Side-chain changes in a minibinder for a peptidase C39 domain

The target is a peptidase C39 domain-containing protein from the Parcubacteria group.

Target sequence: MKLMSVALWSRANHTILPMTMLVLPKRNPDVPPVAVISAMKIILDKLIFPLSMSSPKILNVKPFRQTTGLCGPASLKIALSYFGREYSESHLAELSAATTQHGTEHADLIKAVKQLGGAVITNEHASISDVENLVVKQKLPVIIGWFDEDEDHYSVVVGATPKYLITQDPEVGGIRRLPKSKFPAIWFDFVGPENKIVSWGWYMAINFPASFASPV

Starting binder sequence: MTVKELFLELFREIGEKYPAVRPAVEFYKKKLEEAKTLKEAFRAVVQLYQDLNEAFYTEDFSPEEEREYEAAIDLIEDFKVDNRERLSQG

Predicted complex (target, then binder):
């Protein structure tokens, strides 16, 4: 059984689509395997690795479950919590000009972090190793923009294993693993008016270096 | 060629080369034909890709079916990498 890649490919009760609105909970690696395809999409990829014994080192962030359409502000909230900064989703939505109808632009997420006194490292056409270096070696939370089955999505990369990027994901409000072998094929999202421009391999890392002024 | 036409050509190639994958391709080809936006065209391709991967890792395929699904998955991955510039605007 080839369980390693299925975590990315959760399917609801229907055989063919994201129109199958049932979303399985994010799999916890410490939970024993349960083979449930049609009802709980994430459980298909459970591994028997106790998180406390052999889990990857992950950045200490607070999980948060987004309001529908606000994955950008929710991802900011998750990432900012690493630095001990607590902002409401609605405040971050204001700062990033997010709406539930149109989501959040990459540039507006960057602007919001800078308005809060943070530094941003961002690029397009990135490699997975670029993100791994930022998270694992530099200990910075990294927001990724990617296409999750039927829509643009933001998640916060907080760790990595040989086979997975480990995210805190605002859609499920918890840990979500992305298979590194499959992620490049879906690591794109849409920017600009009417979603007419594809952004490939985009990320933003967030930092608050000691030399930065306190936020307003 | 438009991004939609490029993706339709990809679907045609997959269906011609890999009979085991053809039913899935034909289902998502209808969605792709109906796509009115760049995002809708990409959605059809991502959904085919996800369905093929789920089937590949969960179904008890014959060796030939397994080979065809893997090849179709690889072709989609390679097509996106090889054509990023052409795929960047609709």
């Amino acid at each position: 059984m080839k369980l390693m890649s299925v975590a990315l490919w959760s399917r609801a009760n229907h055989t063919i689509l994201p129109m199958t609105m049932l979303v399985l909970p994010k799999r916890n690696p410490d939970v024993p395997p349960v083979a449930v395809i049609s009802a709980m999409k994430i459980i298909l990829d459970k591994l028997i690795f106790p998180l406390s014994m052999s889990s990857p080192k992950i950045l200490n962030v607070k999980p948060f479950r987004q309001t529908t359409g606000l994955c950008g502000p929710a991802s900011l909230k998750i990432a900012l919590s690493y630095f001990g900064r607590e902002y409401s989703e609605s405040h971050l939505a204001e700062l990033s000009a997010a709406t539930t109808q149109h989501g959040t632009e990459h540039a507006d997420l960057i602007k919001a972090v800078k308005q809060l006194g943070g530094a941003v490292i961002t690029n397009e056409h990135a490699s997975i190793s670029d993100v791994e270096n930022l998270v694992v070696k530099q200990k910075l939370p990294v927001i990724i923009g990617w296409f999750d089955e039927d829509e643009d999505h933001y998640s916060v990369v907080v760790g990595a294993t040989p086979k997975y990027l480990i995210t805190q994901d605002p859609e499920v409000g918890g840990i979500r693993r992305l298979p590194k072998s499959k992620f490049p094929a879906i690591w794109f999202d849409f920017v600009g008016p009417e979603n007419k421009i594809v952004s490939w391999g985009w990320y933003m890392a967030i930092n608050f270096p000691a030399s930065f002024a306190s936020p307003v | 060629m438009t991004v939609k036409e490029l993706f339709l050509e990809l679907f045609r190639e997959i269906g011609e080369k890999y009979p085991a994958v053809r039913p899935a391709v034909e289902f998502y080809k209808k969605k792709l034909e109906e796509a009115k936006t760049l995002k809708e065209a990409f959605r059809a391709v991502v959904q085919l890709y996800q369905d093929l991967n789920e089937a590949f890792y969960t179904e008890d395929f014959s060796p030939e079916e397994e080979r065809e699904y893997e090849a179709a998955i690889d072709l989609i991955e390679d097509f996106k990498v090889d054509n990023r510039e052409r795929l960047s605007q609709g």

All structures here are predicted, and every verdict on binding is computed from those structures rather than measured.

What does p.Leu87Phe do to the starting design? The modelled interface deteriorates sharply. Leu87, in the binder's fourth helix, rests against Trp200 on a target strand. Phenylalanine still touches that tryptophan, but the pose shifts, binder Ser88 loses its hydrogen bond to Trp200, and binder Leu38 loses contact with target Lys196. The larger, stiffer ring probably cannot fit without displacing its neighbours. The starting design remains the incumbent, the best so far, on which the next change is made.

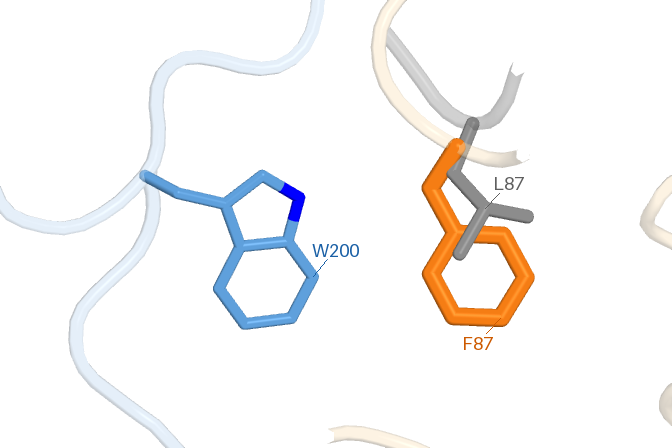
The p.Leu87Phe change beside target Trp200, with the old side chain in gray, the new one in orange and target residues in blue. Here and below, any dashes link polar atoms that lie close in one sampled model; the description keeps to bonds found in a majority of the models.

How does p.Lys39Glu fare? The predicted effect is strongly negative. Lys39, in the binder's third helix, forms salt bridges with target Glu151 and Asp152 and lies against Phe147, Phe190 and Asn195. The variant cannot be placed on the target with confidence, so its contacts are unknown. A likely cause is that glutamate brings a negative charge to an already acidic patch, turning attraction into repulsion. Lys39 stays.

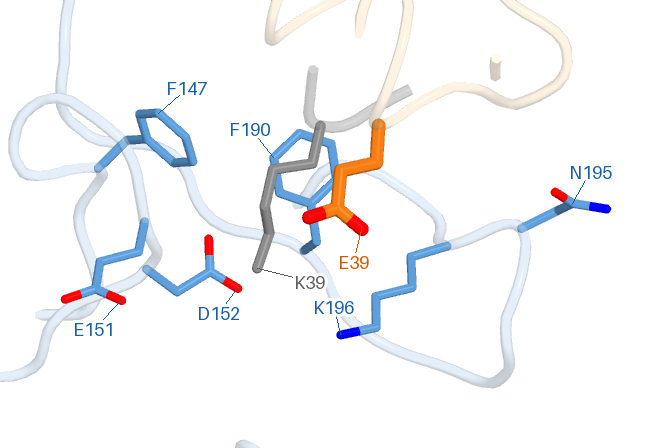
The p.Lys39Glu change with target Phe147, Glu151, Asp152, Phe190 and Asn195.

What happens with p.Leu38Phe? This variant is a far poorer predicted binder than the incumbent. Leu38, also in the third helix, nestles against target Phe190, Lys196 and Val198, and no reliable pose emerges once it is replaced. Both side chains are hydrophobic, which suggests that the trouble is size or shape: a branched leucine may fit where a flat ring does not. The change is dropped.

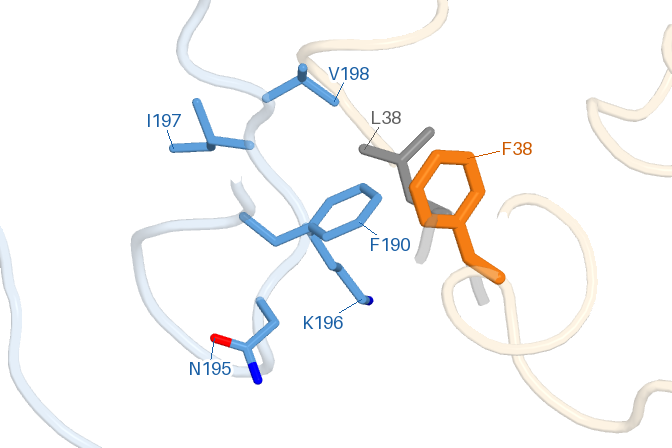
The p.Leu38Phe change with target Phe190, Lys196 and Val198.

What is the effect of p.Gln47Lys? Predicted binding is about the same. Gln47, in the third helix, only grazes the target's acidic loop residues Glu149 and Asp150. Lysine makes a salt bridge with Asp150, and in the shifted pose binder Lys80 gains contact with target Trp200. The charges are complementary, but a salt bridge at the edge of an interface may barely repay the cost of shedding water. The incumbent keeps Gln47.

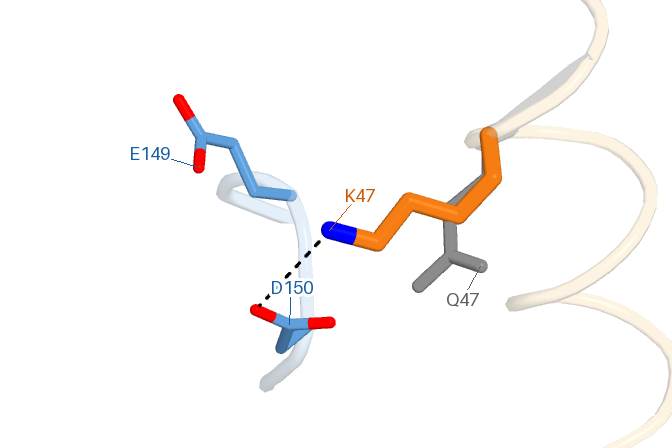
The p.Gln47Lys change near target Glu149 and Asp150, with the old binder laid onto the new pose.

Where does p.Tyr57Phe leave the design? The modelled interface neither improves nor deteriorates appreciably. Tyr57, in the third helix, lies against target Lys2, Ser5, Val6 and Lys182. Without the hydroxyl, the ring keeps Ser5 and Val6 but leaves both lysines as the pose moves. Those lysine contacts appear to matter little, and the change is not adopted.

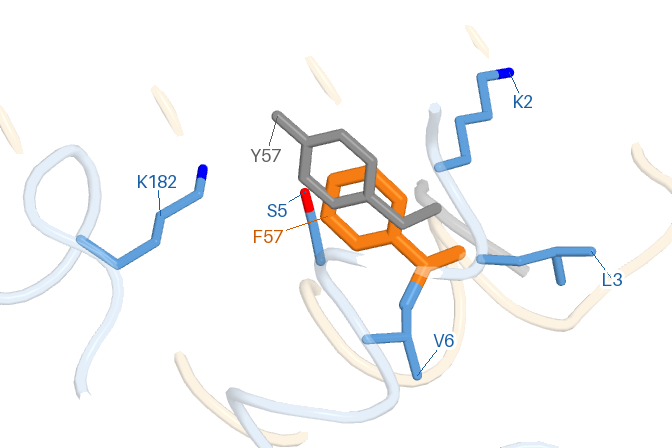
The p.Tyr57Phe change with target Lys2, Ser5, Val6 and Lys182.

What comes of p.Glu77Trp? It is predicted to impair binding severely. Glu77, in the binder's fourth helix, forms a salt bridge with Lys182 on a target helix. With tryptophan there, the prediction settles on no trustworthy arrangement of the two proteins. Losing the charged partner for Lys182 is a plausible cause, and the bulk of the indole ring may add to the problem. Glu77 is retained.

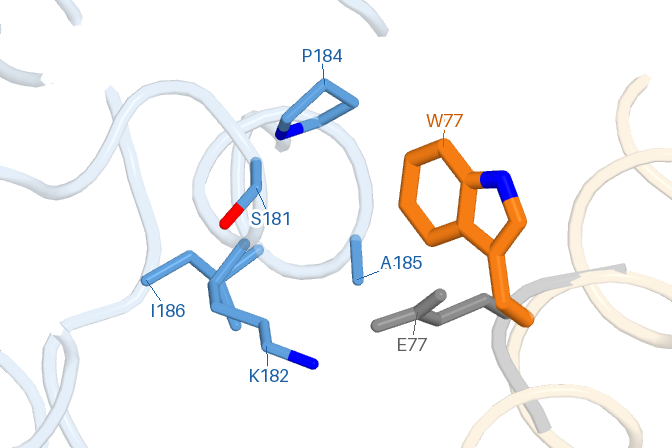
The p.Glu77Trp change near target Lys182, Ala185 and Ile186, with the variant laid onto the earlier design's pose.

How does p.Glu54Asp compare with the incumbent? The predicted effect is neutral. Glu54, in the third helix, skims target Trp9, Ser10, Arg11 and Ile37. The shorter aspartate sits against Ser10 and hydrogen-bonds to it, while the pose shifts and binder Arg84 gains a backbone hydrogen bond to target Trp200. The new bonds bring no clear benefit, perhaps because they only replace bonds to water. The incumbent is unchanged.

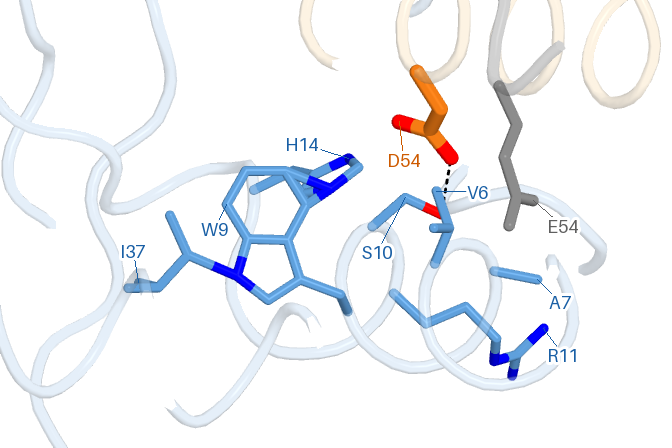
The p.Glu54Asp change with target Trp9, Ser10, Arg11 and Ile37.

What does the same substitution do as p.Glu77Asp? The result is a much poorer predicted binder. Aspartate keeps the negative charge but is one methylene shorter. The salt bridge with target Lys182 disappears, the pose moves, and Asp77 merely brushes Ala185. Together with the tryptophan step, this suggests that the position needs both an acidic group and enough length to deliver it. Glutamate stays in place.

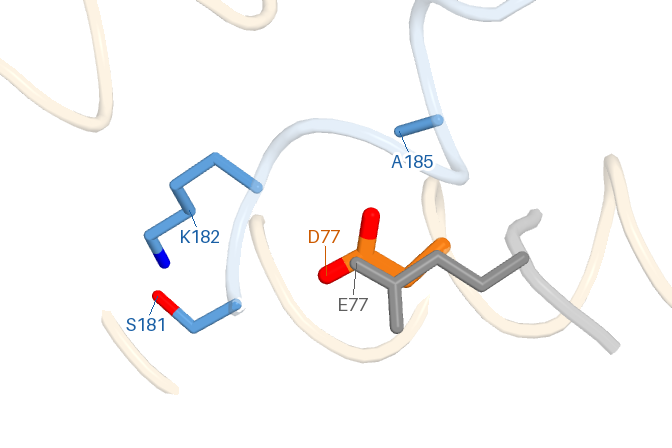
The p.Glu77Asp change with target Ser181, Lys182 and Ala185.

What follows from p.Gln50Phe? The modelled interface improves. Gln50, in the third helix, lies against target Trp9 and Glu149. Phenylalanine keeps those contacts and also reaches Ile186, while binder Gln47 gains a hydrogen bond to target Asp150. A ring may fill the space by the nonpolar Trp9 and Ile186 better than an amide does, although the contacts cannot show which feature is responsible. This design becomes the incumbent, and Phe50 is carried forward.

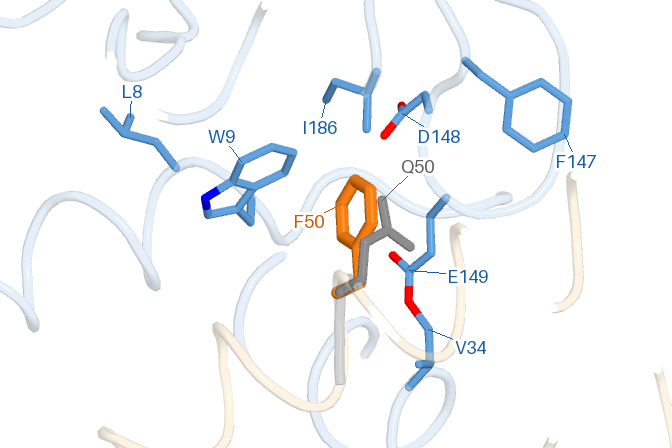
The p.Gln50Phe change with target Trp9, Asp148, Glu149 and Ile186.

What does p.Lys80Met do in this background? It is predicted to improve binding. Lys80, in the fourth helix, hydrogen-bonds to the backbone of target Ala185. Methionine gives up that bond and settles against Ala185 and Phe188. As the pose shifts, binder Tyr57, Glu77 and Val81 gain contact with target Lys182, Ala185 and Pro184, respectively. Binder Glu54 is no longer close to the like charge of target Glu149, though binder Tyr49 loses contact with Ala185. A flexible, uncharged side chain probably suits this nonpolar surface better than lysine, whose charge is costly to bury. The new incumbent carries Phe50 and Met80.

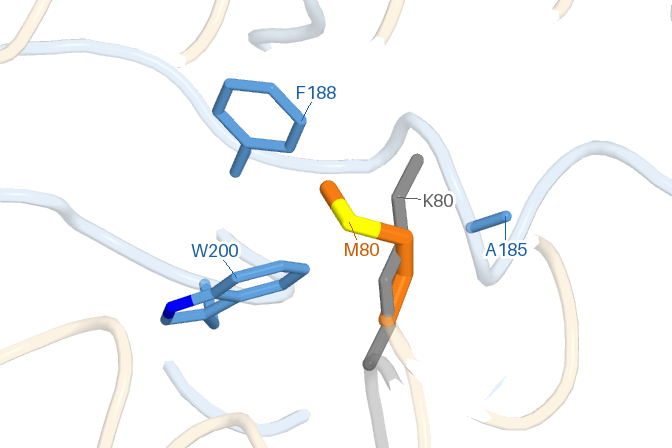
The p.Lys80Met change with target Ala185, Phe188 and Trp200.

How does p.Asp60Asn turn out? It is neither a better nor a poorer predicted binder. Position 60 lies in a binder loop, and neither aspartate nor asparagine makes lasting contact with the target. The pose shifts, but removing a charge that has no partner apparently matters little. Asp60 stays.

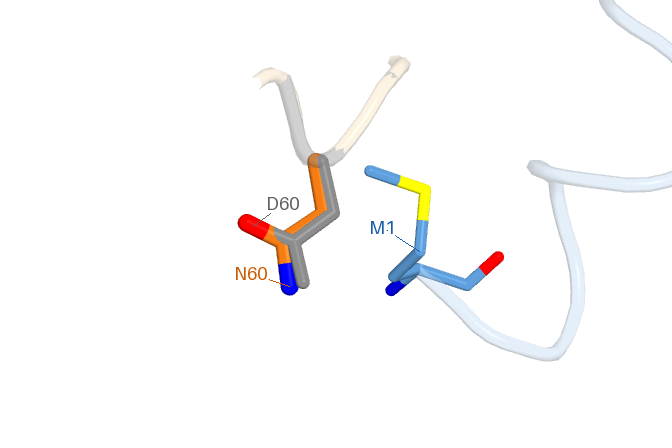
The p.Asp60Asn change with target Met1, the old binder being laid onto the new pose.

What about p.Glu54Leu? The modelled interface is about as good as before. In the incumbent, Glu54 only brushes target Ser10, and in the shifted pose leucine only brushes Arg27. With aspartate also neutral earlier, this position seems too peripheral for charge or hydrophobicity to count for much. The change is left out.

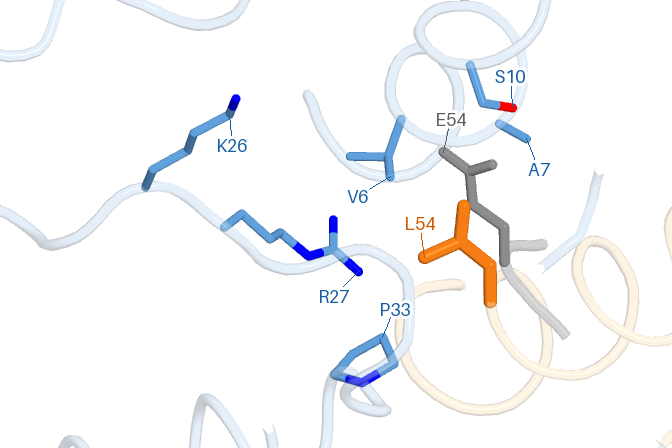
The p.Glu54Leu change with target Ser10 and Arg27.

What is the outcome of p.Phe50Leu? Predicted binding is essentially unchanged. In the incumbent, Phe50 touches target Trp9, Asp148, Glu149 and Ile186, whereas leucine keeps only Glu149. The pose moves, and binder Tyr49 regains target Ala185, but Gln47 loses its contacts with Glu149 and Asp150, and Tyr57 leaves Lys182. The contacts do not explain why these losses cost so little. Phe50 is kept.

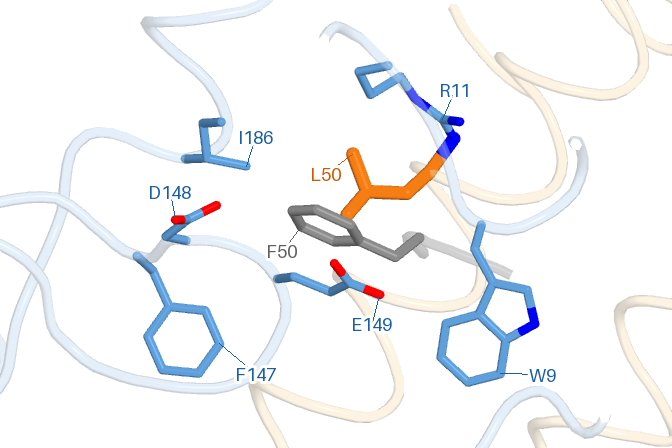
The p.Phe50Leu change with target Trp9, Asp148, Glu149 and Ile186.

How does the design respond to p.Phe50His? The predicted effect is negligible. In a shifted pose, histidine lies against target Glu149 and hydrogen-bonds to it, giving up the phenylalanine's other contacts. The polar bond may offset the lost packing, and the result suggests that this position need not be strongly hydrophobic. The incumbent stands.

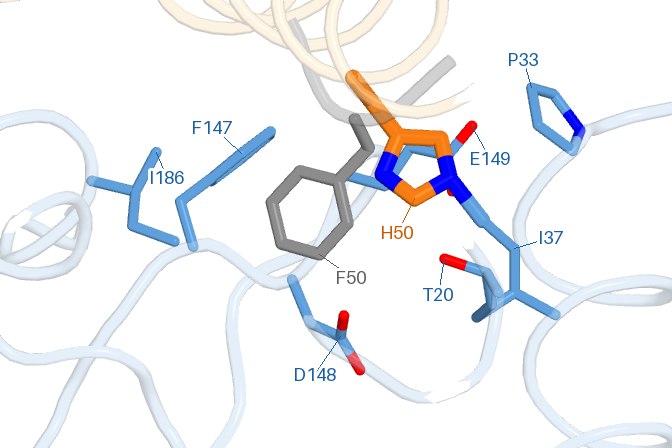
The p.Phe50His change with target Asp148, Glu149 and Ile186.

And what does p.Phe50Val do? The modelled interface holds roughly level. Valine touches target Trp9 and Glu149 but not Asp148 or Ile186. With the shift in pose, binder Tyr49 and Phe56 gain contact with target Ala185 and Lys2, respectively. Binder Gln47 leaves Glu149, Tyr57 leaves Lys182, and Glu54 comes near the like charge of Glu149. Since leucine, histidine and valine all do about as well as phenylalanine, neither a ring nor contact with Ile186 seems essential once Met80 is present. Glutamine is not retested alongside Met80, so the reason for the earlier gain remains uncertain. Phe50 stays.

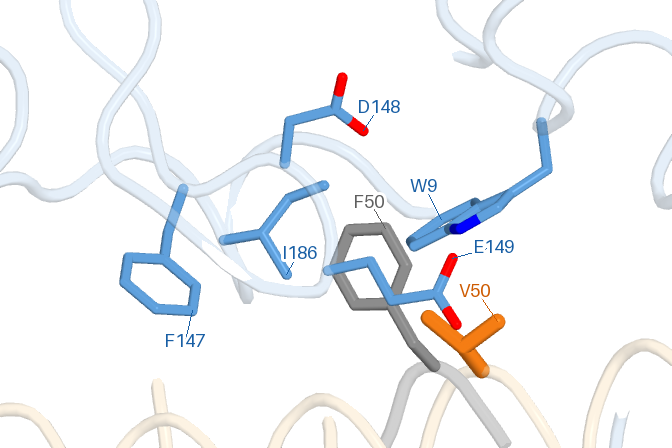
The p.Phe50Val change with target Trp9, Glu149 and Ile186.

The best design overall is p.Gln50Phe/p.Lys80Met, a far better predicted binder than the starting design, with a confidently modelled interface.

Final binder sequence: MTVKELFLELFREIGEKYPAVRPAVEFYKKKLEEAKTLKEAFRAVVQLYFDLNEAFYTEDFSPEEEREYEAAIDLIEDFMVDNRERLSQG

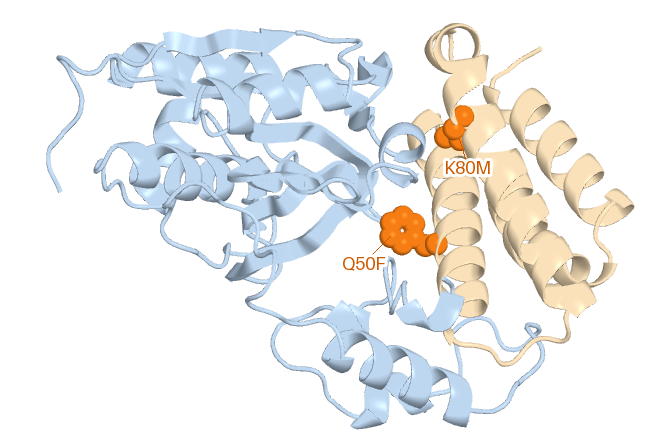
The whole final complex, with the target in pale blue, the binder in pale orange and the side chains that differ from the start as orange spheres.

What, then, does this target want from a binder? The predictions favor a nonpolar centre flanked by well-placed charges, presented by the binder's third and fourth helices. Binder Leu38, Phe42, Val46, Met80 and Leu87 cover a surface formed by target Phe147, Phe188, Phe190, Val198 and Trp200, though Phe42 and Val46 are untested. Positions 38 and 87 favor leucine over phenylalanine, and position 80 favors uncharged methionine over lysine. Position 50 favors phenylalanine over the original glutamine, but accepts leucine, histidine or valine alongside Met80.

Among the charges, the predictions favor lysine at binder position 39, facing target Glu151 and Asp152, and glutamate at 77, long enough to reach target Lys182. The untested binder Arg43 also pairs with Glu151. The changes tried at positions 47, 54, 57 and 60 make little predicted difference, even when they add a salt bridge or hydrogen bond. The models argue against phenylalanine at 38 or 87, an acid at 39, and a shorter acid or bulky aromatic at 77.